Researcher: The target is the P-II family nitrogen regulator from Kiloniella laminariae: MSDKKQPKLVVIITESVIETTLLTDLEVLGVKGFTISDVRGRGHRGTRAGEWGIDGNIRIEIVCGESLSDQILAFLEQKYYDNYAMITYCSDVSVIRPEKFLG

The starting nanobody, numbered sequentially along its chain, is: QVQLQESGGGLVQPGGSLRLSCAASGSIFSVLLPGWYRQTPGNQRELVATITLDGITFYADSLKGRFTISRENAENTVYLQMNSLKPEDTAIYYCKYLIKSSSSSYKSYWGQGTQVTVSS

The two are predicted to dock like this:
């Protein structure tokens, strides 16, 4: 079982106000495709106390290989988690023609 | 059990240079995104620089190209070259490693911090 052959789904739920900056950074990391939806919810993460508003959130979905998924999660933790409301998680997925996403 | 060893801090005159290093050791599966932060008294830590596995670098906007992050993958070591140092660069500098510990979990490790003092 090779880690390079397992496609991943990365989900990012965060404040809509950072959408443009976040998408630019993800594209620099090598993210080529994503889906964005407007969502409602509440989440609190980071080193600062505070409450995340229910409205004004986005959900970003990215299908990619494990290496890129790991780097996305690492990058978000380094640059965004301490300063913005953000939840991320990753799951294994099956996709048609997985070599397009592994790389 | 990951241990970070920082070095390279100290006292320097304005305009001088320092090179910080941070080596990670222990049971390391994969080092994902090492980086440097700094903190002055009364303020929160701010990201200084981080570098991806592929060598893509991100810097805080306020540094204006005076600092360079690099990594040596064979030794799990990250460096911060700091040039043209100014008194406002005086801070405790921390390295941070985000490491994939196994399966589907990630764990952050922080260095103990190294003091950089730029005296006028």
């Amino acid at each position: 079982m090779s880690d390079k052959k397992q496609p991943k789904l990365v989900v990012i739920i965060t404040e809509s106000v950072i959408e443009t900056t976040l998408l630019t950074d993800l594209e620099v990391l090598g993210v080529k495709g994503f889906t964005i939806s407007d969502v409602r919810g509440r989440g609190h993460r980071g080193t600062r106390a505070g409450e995340w508003g229910i409205d004004g959130n986005i959900r970003i979905e990215i299908v990619c290989g494990e290496s890129l998924s790991d780097q996305i999660l690492a990058f978000l933790e380094q640059k965004y988690y301490d300063n913005y409301a953000m939840i991320t998680y990753c799951s294994d997925v099956s996709v048609i023609r997985p070599e397009k996403f592994l790389g | 059990q990951v241990q970070l060893q920082e070095s390279g801090g100290g006292l320097v005159q304005p305009g001088g240079s320092l090179r910080l290093s941070c080596a990670a050791s222990g049971s390391i599966f994969s080092v994902l995104l090492p980086g440097w932060y700094r903190q002055t008294p009364g303020n929160q830590r701010e990201l200084v620089a981080t570098i991806t596995l592929d060598g893509i670098t991100f810097y805080a906007d306020s540094l204006k190209g005076r600092f360079t992050i690099s990594r040596e993958n064979a030794e799990n070591t990250v460096y911060l070259q700091m040039n043209s140092l100014k008194p406002e660069d005086t801070a405790i500098y921390y390295c941070k490693y985000l490491i994939k510990s196994s399966s589907s979990s990630y764990k952050s490790y922080w260095g103990q911090g190294t003091q950089v003092t730029v005296s006028s």

Modeller: Every structure and every effect on binding discussed here is computed, not measured.

Researcher: How does the binder change L33V, in CDR1, affect the bound state?

Modeller: It is predicted to stabilise it greatly. The starting design has no reliable placement on the target, whereas V33 nestles against target Q71, A74, F75 and Q78 and makes a backbone hydrogen bond to Q78. The shorter, branched side chain probably fits this helical surface more easily. This variant becomes the parent.

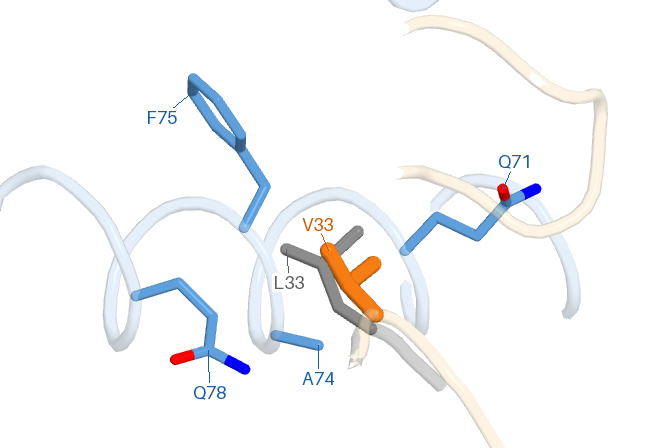
L33V beside target Q71, A74, F75 and Q78, with the old side chain gray, the new one orange and target residues blue. These views use one predicted model apiece and draw its polar contacts as dashes; some don't hold up in repeat predictions, and the text doesn't count them.

Researcher: Consider Y106F in CDR3. Does it raise, lower or preserve binding?

Modeller: It roughly preserves predicted binding. Removing the hydroxyl costs a hydrogen bond to target D70, but the ring still lies against D70 and L73 and now reaches A74. That suggests the ring matters more than its hydroxyl. The parent keeps Y106.

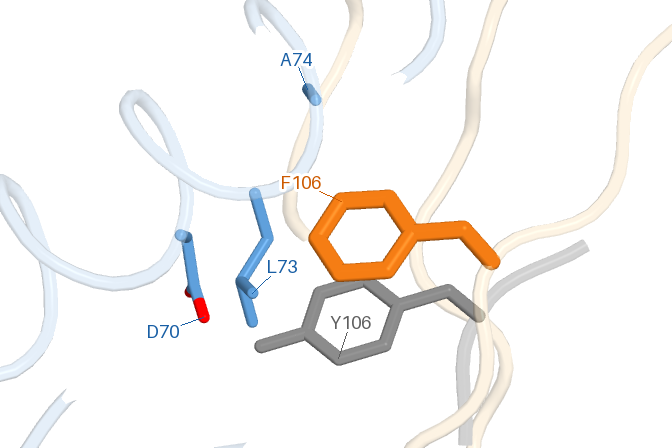
Y106F with target D70, L73 and A74.

Researcher: How is the favourability of binding affected by I28S, L98T and I99V together?

Modeller: It goes up in the prediction. In CDR3, L98 rests against target A74 and E77, while T98 keeps the A74 contact and hydrogen bonds to E77 and Q78. Binder positions 28 and 99 make no lasting contact before or after. A small polar side chain plausibly suits those polar neighbours, though threonine's contribution is not isolated. All three changes enter the parent.

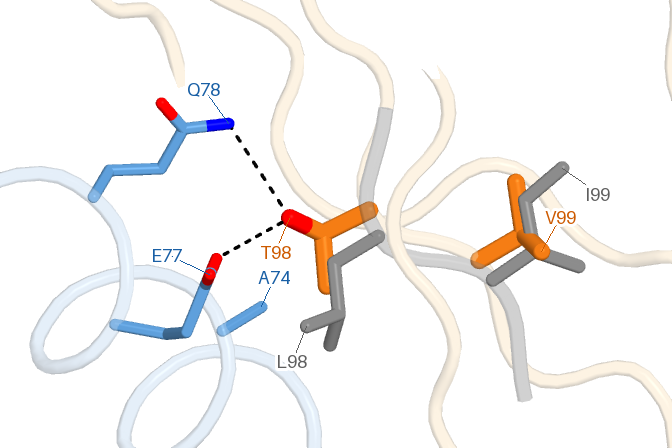
L98T and I99V with target A74, E77 and Q78.

Researcher: Is the binder improved by L32M, G35K and K100R?

Modeller: It appears not; predicted binding is far worse, and the variant has no dependable placement. In the parent, L32 touches target D70 and A74, G35 grazes Q78, and K100 forms salt bridges with E66 and D70. Lysine may be too large for the glycine's space, but any of these changes could contribute. The parent stays.

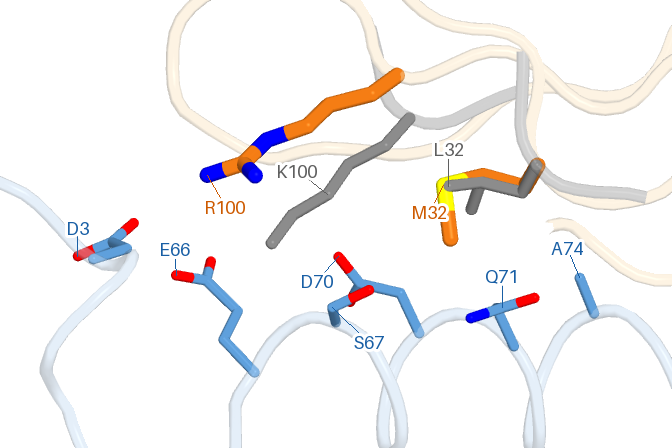
K100R and L32M laid onto the parent's pose, near target E66, S67, D70, Q71 and A74.

Researcher: How would you characterise the impact of V33F on the bound state?

Modeller: The modelled bound state is destabilised. F33 retains valine's contacts with target A74, F75 and Q78 and adds Q71. Elsewhere, however, binder L53 loses its backbone hydrogen bond to target Q71, and binder I56 loses contact with target L29. The larger ring may nudge CDR2 away, so a local gain comes at a wider cost. V33 stays.

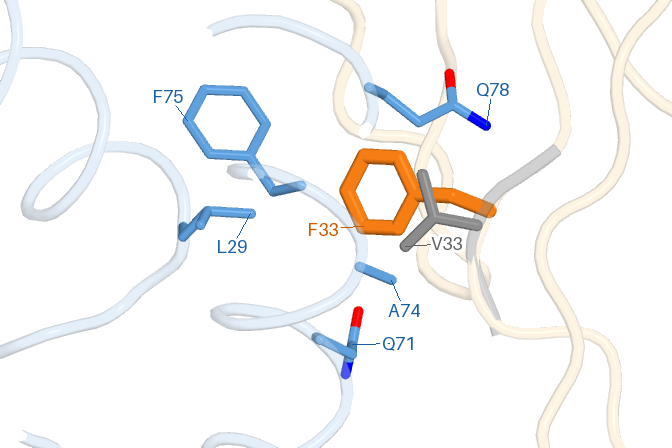
V33F with target L29, Q71, A74, F75 and Q78.

Researcher: Does L53K, in CDR2, raise, lower or preserve binding?

Modeller: Predicted binding is about the same. Lysine gives up leucine's packing against target Q71 but keeps the backbone hydrogen bond to it, suggesting that this packing contributes little. The parent retains L53.

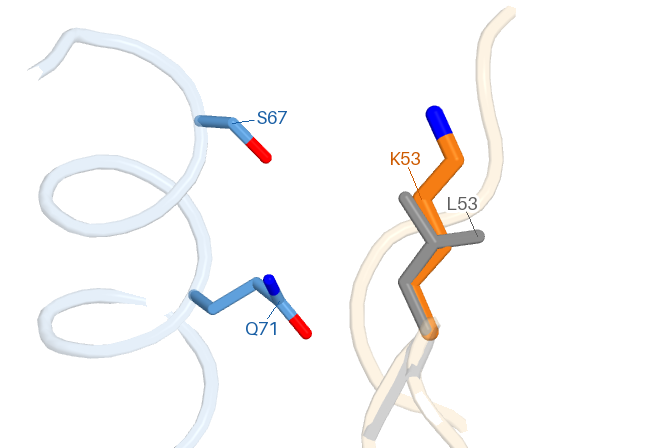
L53K with target S67 and Q71.

Researcher: What happens to the favourability of binding with V33W, F58H and S108R?

Modeller: It is predicted to fall sharply, with no trustworthy bound arrangement. The parent's V33 sits against target A74, F75 and Q78, its F58 covers D25, V28, L29 and F75, and its S108 hydrogen bonds to E77. Tryptophan may crowd the first site, and histidine may be too polar for the largely hydrophobic second, but the effects cannot be separated. None is kept.

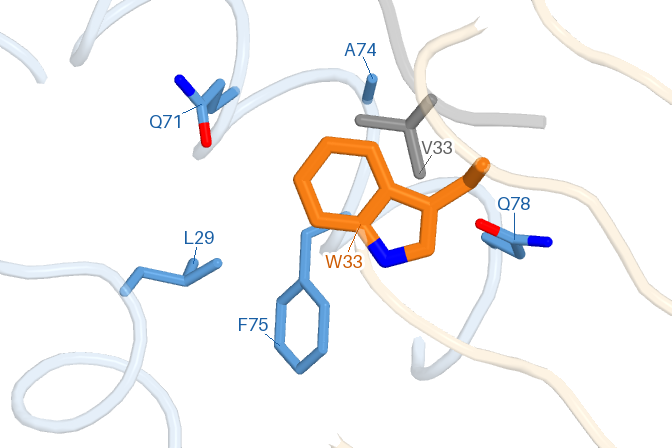
V33W with target L29, Q71, A74, F75 and Q78.

Researcher: Do L53Y, D54L and S103H improve the binder?

Modeller: Apparently not; computed binding worsens. Y53 only brushes target Q71, losing leucine's packing and backbone hydrogen bond. Binder position 54 remains marginal to Q71, and 103 has no persistent contact either way. A looser hold on Q71 could explain the decline, though no single change can be blamed. The parent stands.

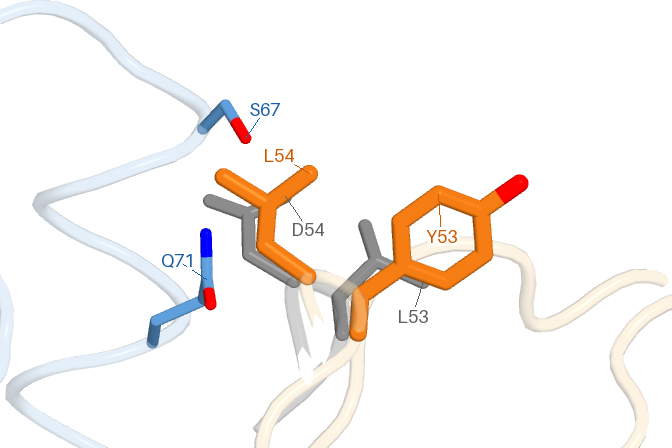
L53Y and D54L with target S67 and Q71.

Researcher: What does G35Y, in CDR1, do to the bound state?

Modeller: It is predicted to destabilise it severely, and the binder can no longer be placed with confidence. G35 lies just within reach of target Q78. Glycine has no side chain, so I infer that there is too little room here for an aromatic ring. G35 stays.

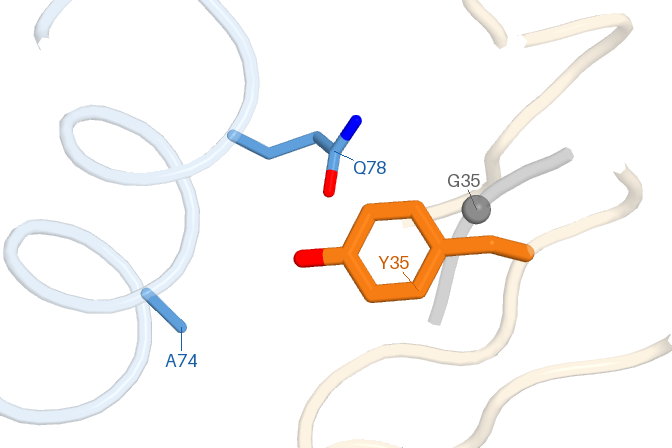
G35Y with target A74 and Q78.

Researcher: Consider L32K, L53H and Y106H. Which way does binding move?

Modeller: Far downward in the prediction, with no reliable pose. In the parent, L32 contacts target D70 and A74, L53 contacts Q71, and Y106 contacts D70 and L73. Lysine near acidic D70 might look attractive, but all these replacements make packing surfaces more polar, which may be the problem. Their individual roles are unresolved, and the parent is unchanged.

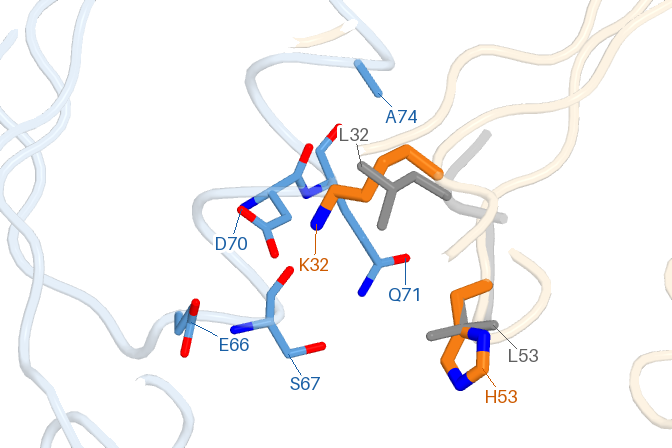
L32K and L53H laid onto the parent's pose, near target E66, S67, D70, Q71 and A74.

Researcher: How is the thermodynamic favourability of binding affected by G35N?

Modeller: It goes down steeply in the model. N35 makes fuller contact with target Q78 than glycine does, but binder V33 loses its packing against target F75 and Q78. Even a modest side chain seems to prop the surfaces apart, consistent with the tyrosine result. Glycine remains.

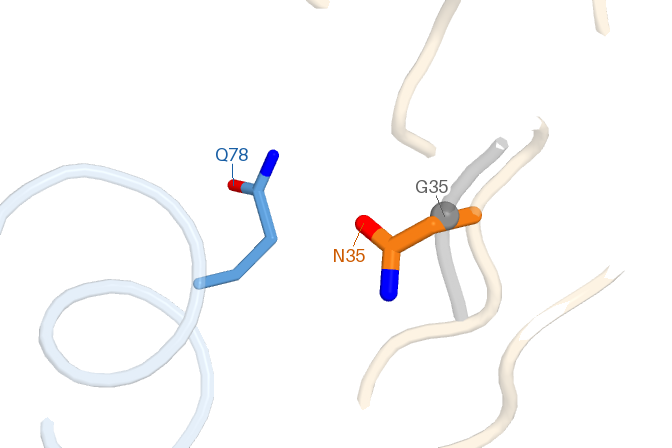
G35N with target Q78.

Researcher: Is the binder improved by P34S, in CDR1?

Modeller: It appears so; predicted binding is far better. Serine, like proline, only skims target Q78, and the differences arise elsewhere. Binder G35 gains a backbone hydrogen bond to Q78. Target Q71 gains a hydrogen bond from binder T52 and a backbone one from D54, while losing the one from L53. Removing proline's constraint may let the backbone settle more favourably against the helix. This is the new parent.

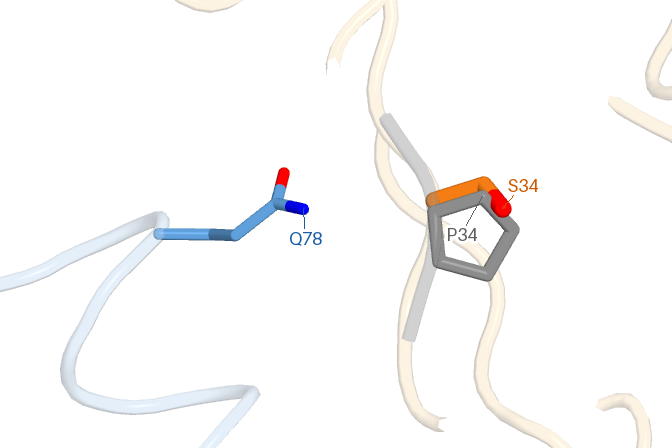
P34S with target Q78.

Researcher: How would you characterise the impact of V33E?

Modeller: The computed bound state is strongly destabilised, with no convincing placement. Valine's site includes hydrophobic target A74 and F75, where burying a charged carboxylate would probably be costly. The parent keeps V33.

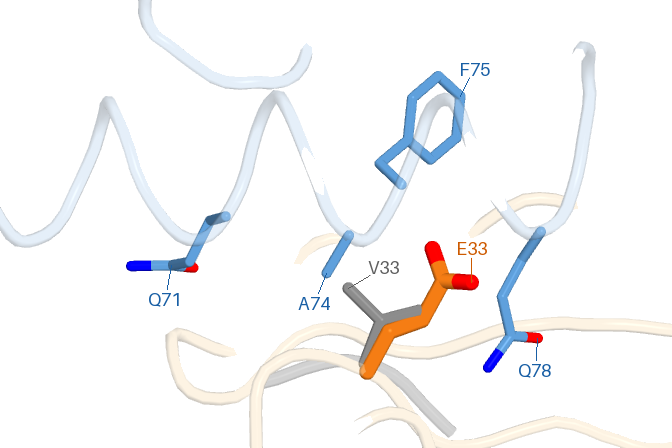
V33E laid onto the parent's pose, with target Q71, A74, F75 and Q78.

Researcher: Do V31N, T57A and Y106F raise, lower or preserve binding?

Modeller: They are expected to preserve it, more or less. Binder positions 31 and 57 have no consistent target contact in either form. F106 again loses the hydrogen bond to target D70 while staying against D70 and L73. Binder T52 also loses its bond to target Q71, with little apparent cost overall. These changes are not carried forward.

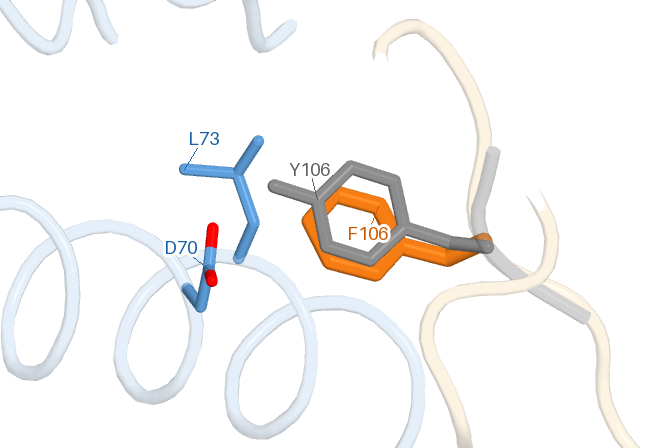
Y106F with target D70 and L73.

Researcher: How does S105R, in CDR3, affect the favourability of binding?

Modeller: It is essentially unaffected in the prediction. Neither serine nor arginine engages the target steadily, so the added charge seems to find no partner. The parent stays.

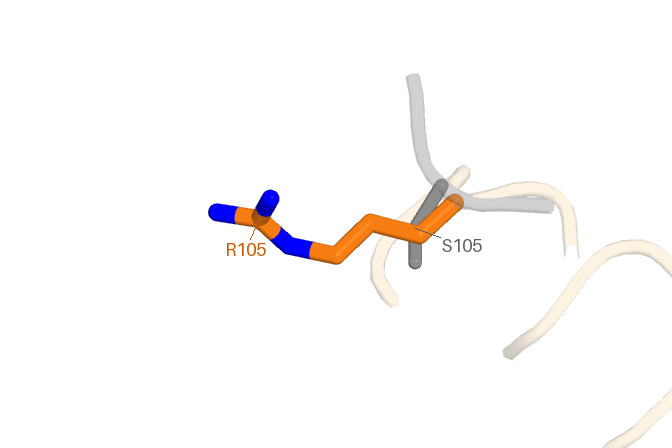
S105R, with no target residue close enough to be drawn.

Researcher: Is the binder improved by D54A, S101L and S105R?

Modeller: It appears not; modelled binding hardly moves. A54 keeps the backbone hydrogen bond to target Q71 but loses aspartate's side-chain bond. Binder T52 also loses its bond to Q71, while binder T50 gains contact with target Q78. Binder positions 101 and 105 remain unengaged. The side-chain bonds to Q71 may be dispensable, or the new contact may compensate. The parent is retained.

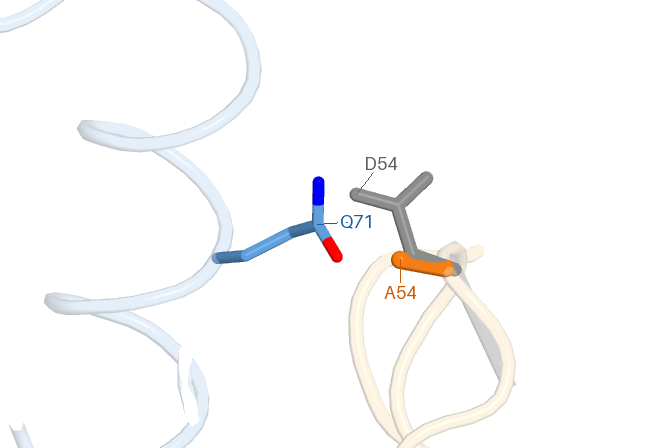
D54A with target Q71.

Researcher: What is the impact of S108Y, in CDR3, on the bound state?

Modeller: It is predicted to be destabilised. Tyrosine leans against target E77 in place of serine's hydrogen bond. Binder T50 gains contact with target F75 and a hydrogen bond to Q78, but Q78 loses its backbone bonds from binder V33 and G35 and a bond from Y37. The bulky ring may shift the binder enough to disturb that network. S108 stays.

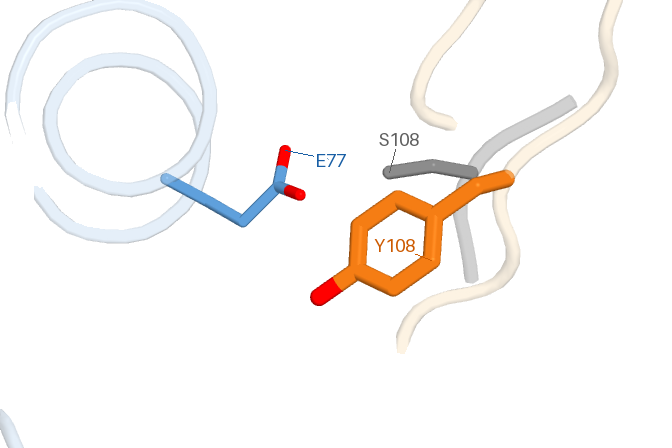
S108Y with target E77.

Researcher: Which design is best overall?

Modeller: The one carrying I28S, L33V, P34S, L98T and I99V. Its predicted binding is far better than the starting design's, and its interface is confidently modelled: QVQLQESGGGLVQPGGSLRLSCAASGSSFSVLVSGWYRQTPGNQRELVATITLDGITFYADSLKGRFTISRENAENTVYLQMNSLKPEDTAIYYCKYTVKSSSSSYKSYWGQGTQVTVSS

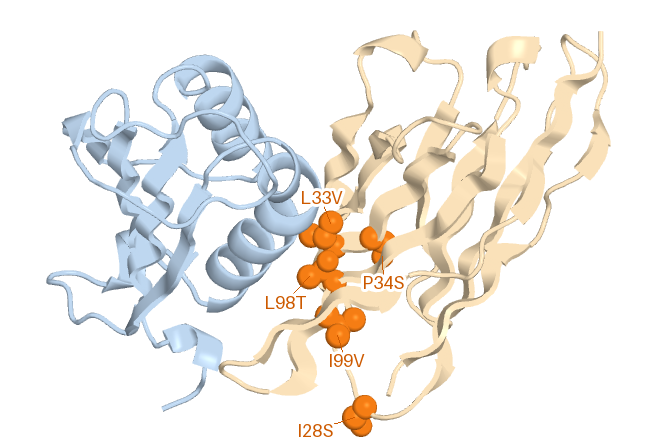
The final complex, with the target pale blue, the binder pale orange and side chains that differ from the start as orange spheres.

Researcher: What does this target want from a binder?

Modeller: The predictions favour a close fit to the helix bearing target A74, F75 and Q78. On the binder, that means compact, hydrophobic valine at 33, serine rather than proline at 34, and glycine at 35, with Y37, K96 and T98 adding hydrogen bonds to target Q78. Small hydroxyl side chains at binder 98 and 108 appear to suit target E77.

Around that core, binder I56 and F58 supply hydrophobic cover for target V28 and L29, and the CDR2 backbone holds target Q71. Binder K96 pairs with target E77, and binder K100 with target E66 and D70. Binder L32 and an aromatic ring at 106 also lie against D70. Most of these surrounding preferences rest on modelled contacts rather than isolated changes.

The predictions argue against bulk or negative charge at binder 33, added side chains at 35 and a large ring at 108. Above all, they disfavour gaining a local contact at the expense of the existing fit around target Q71 and Q78.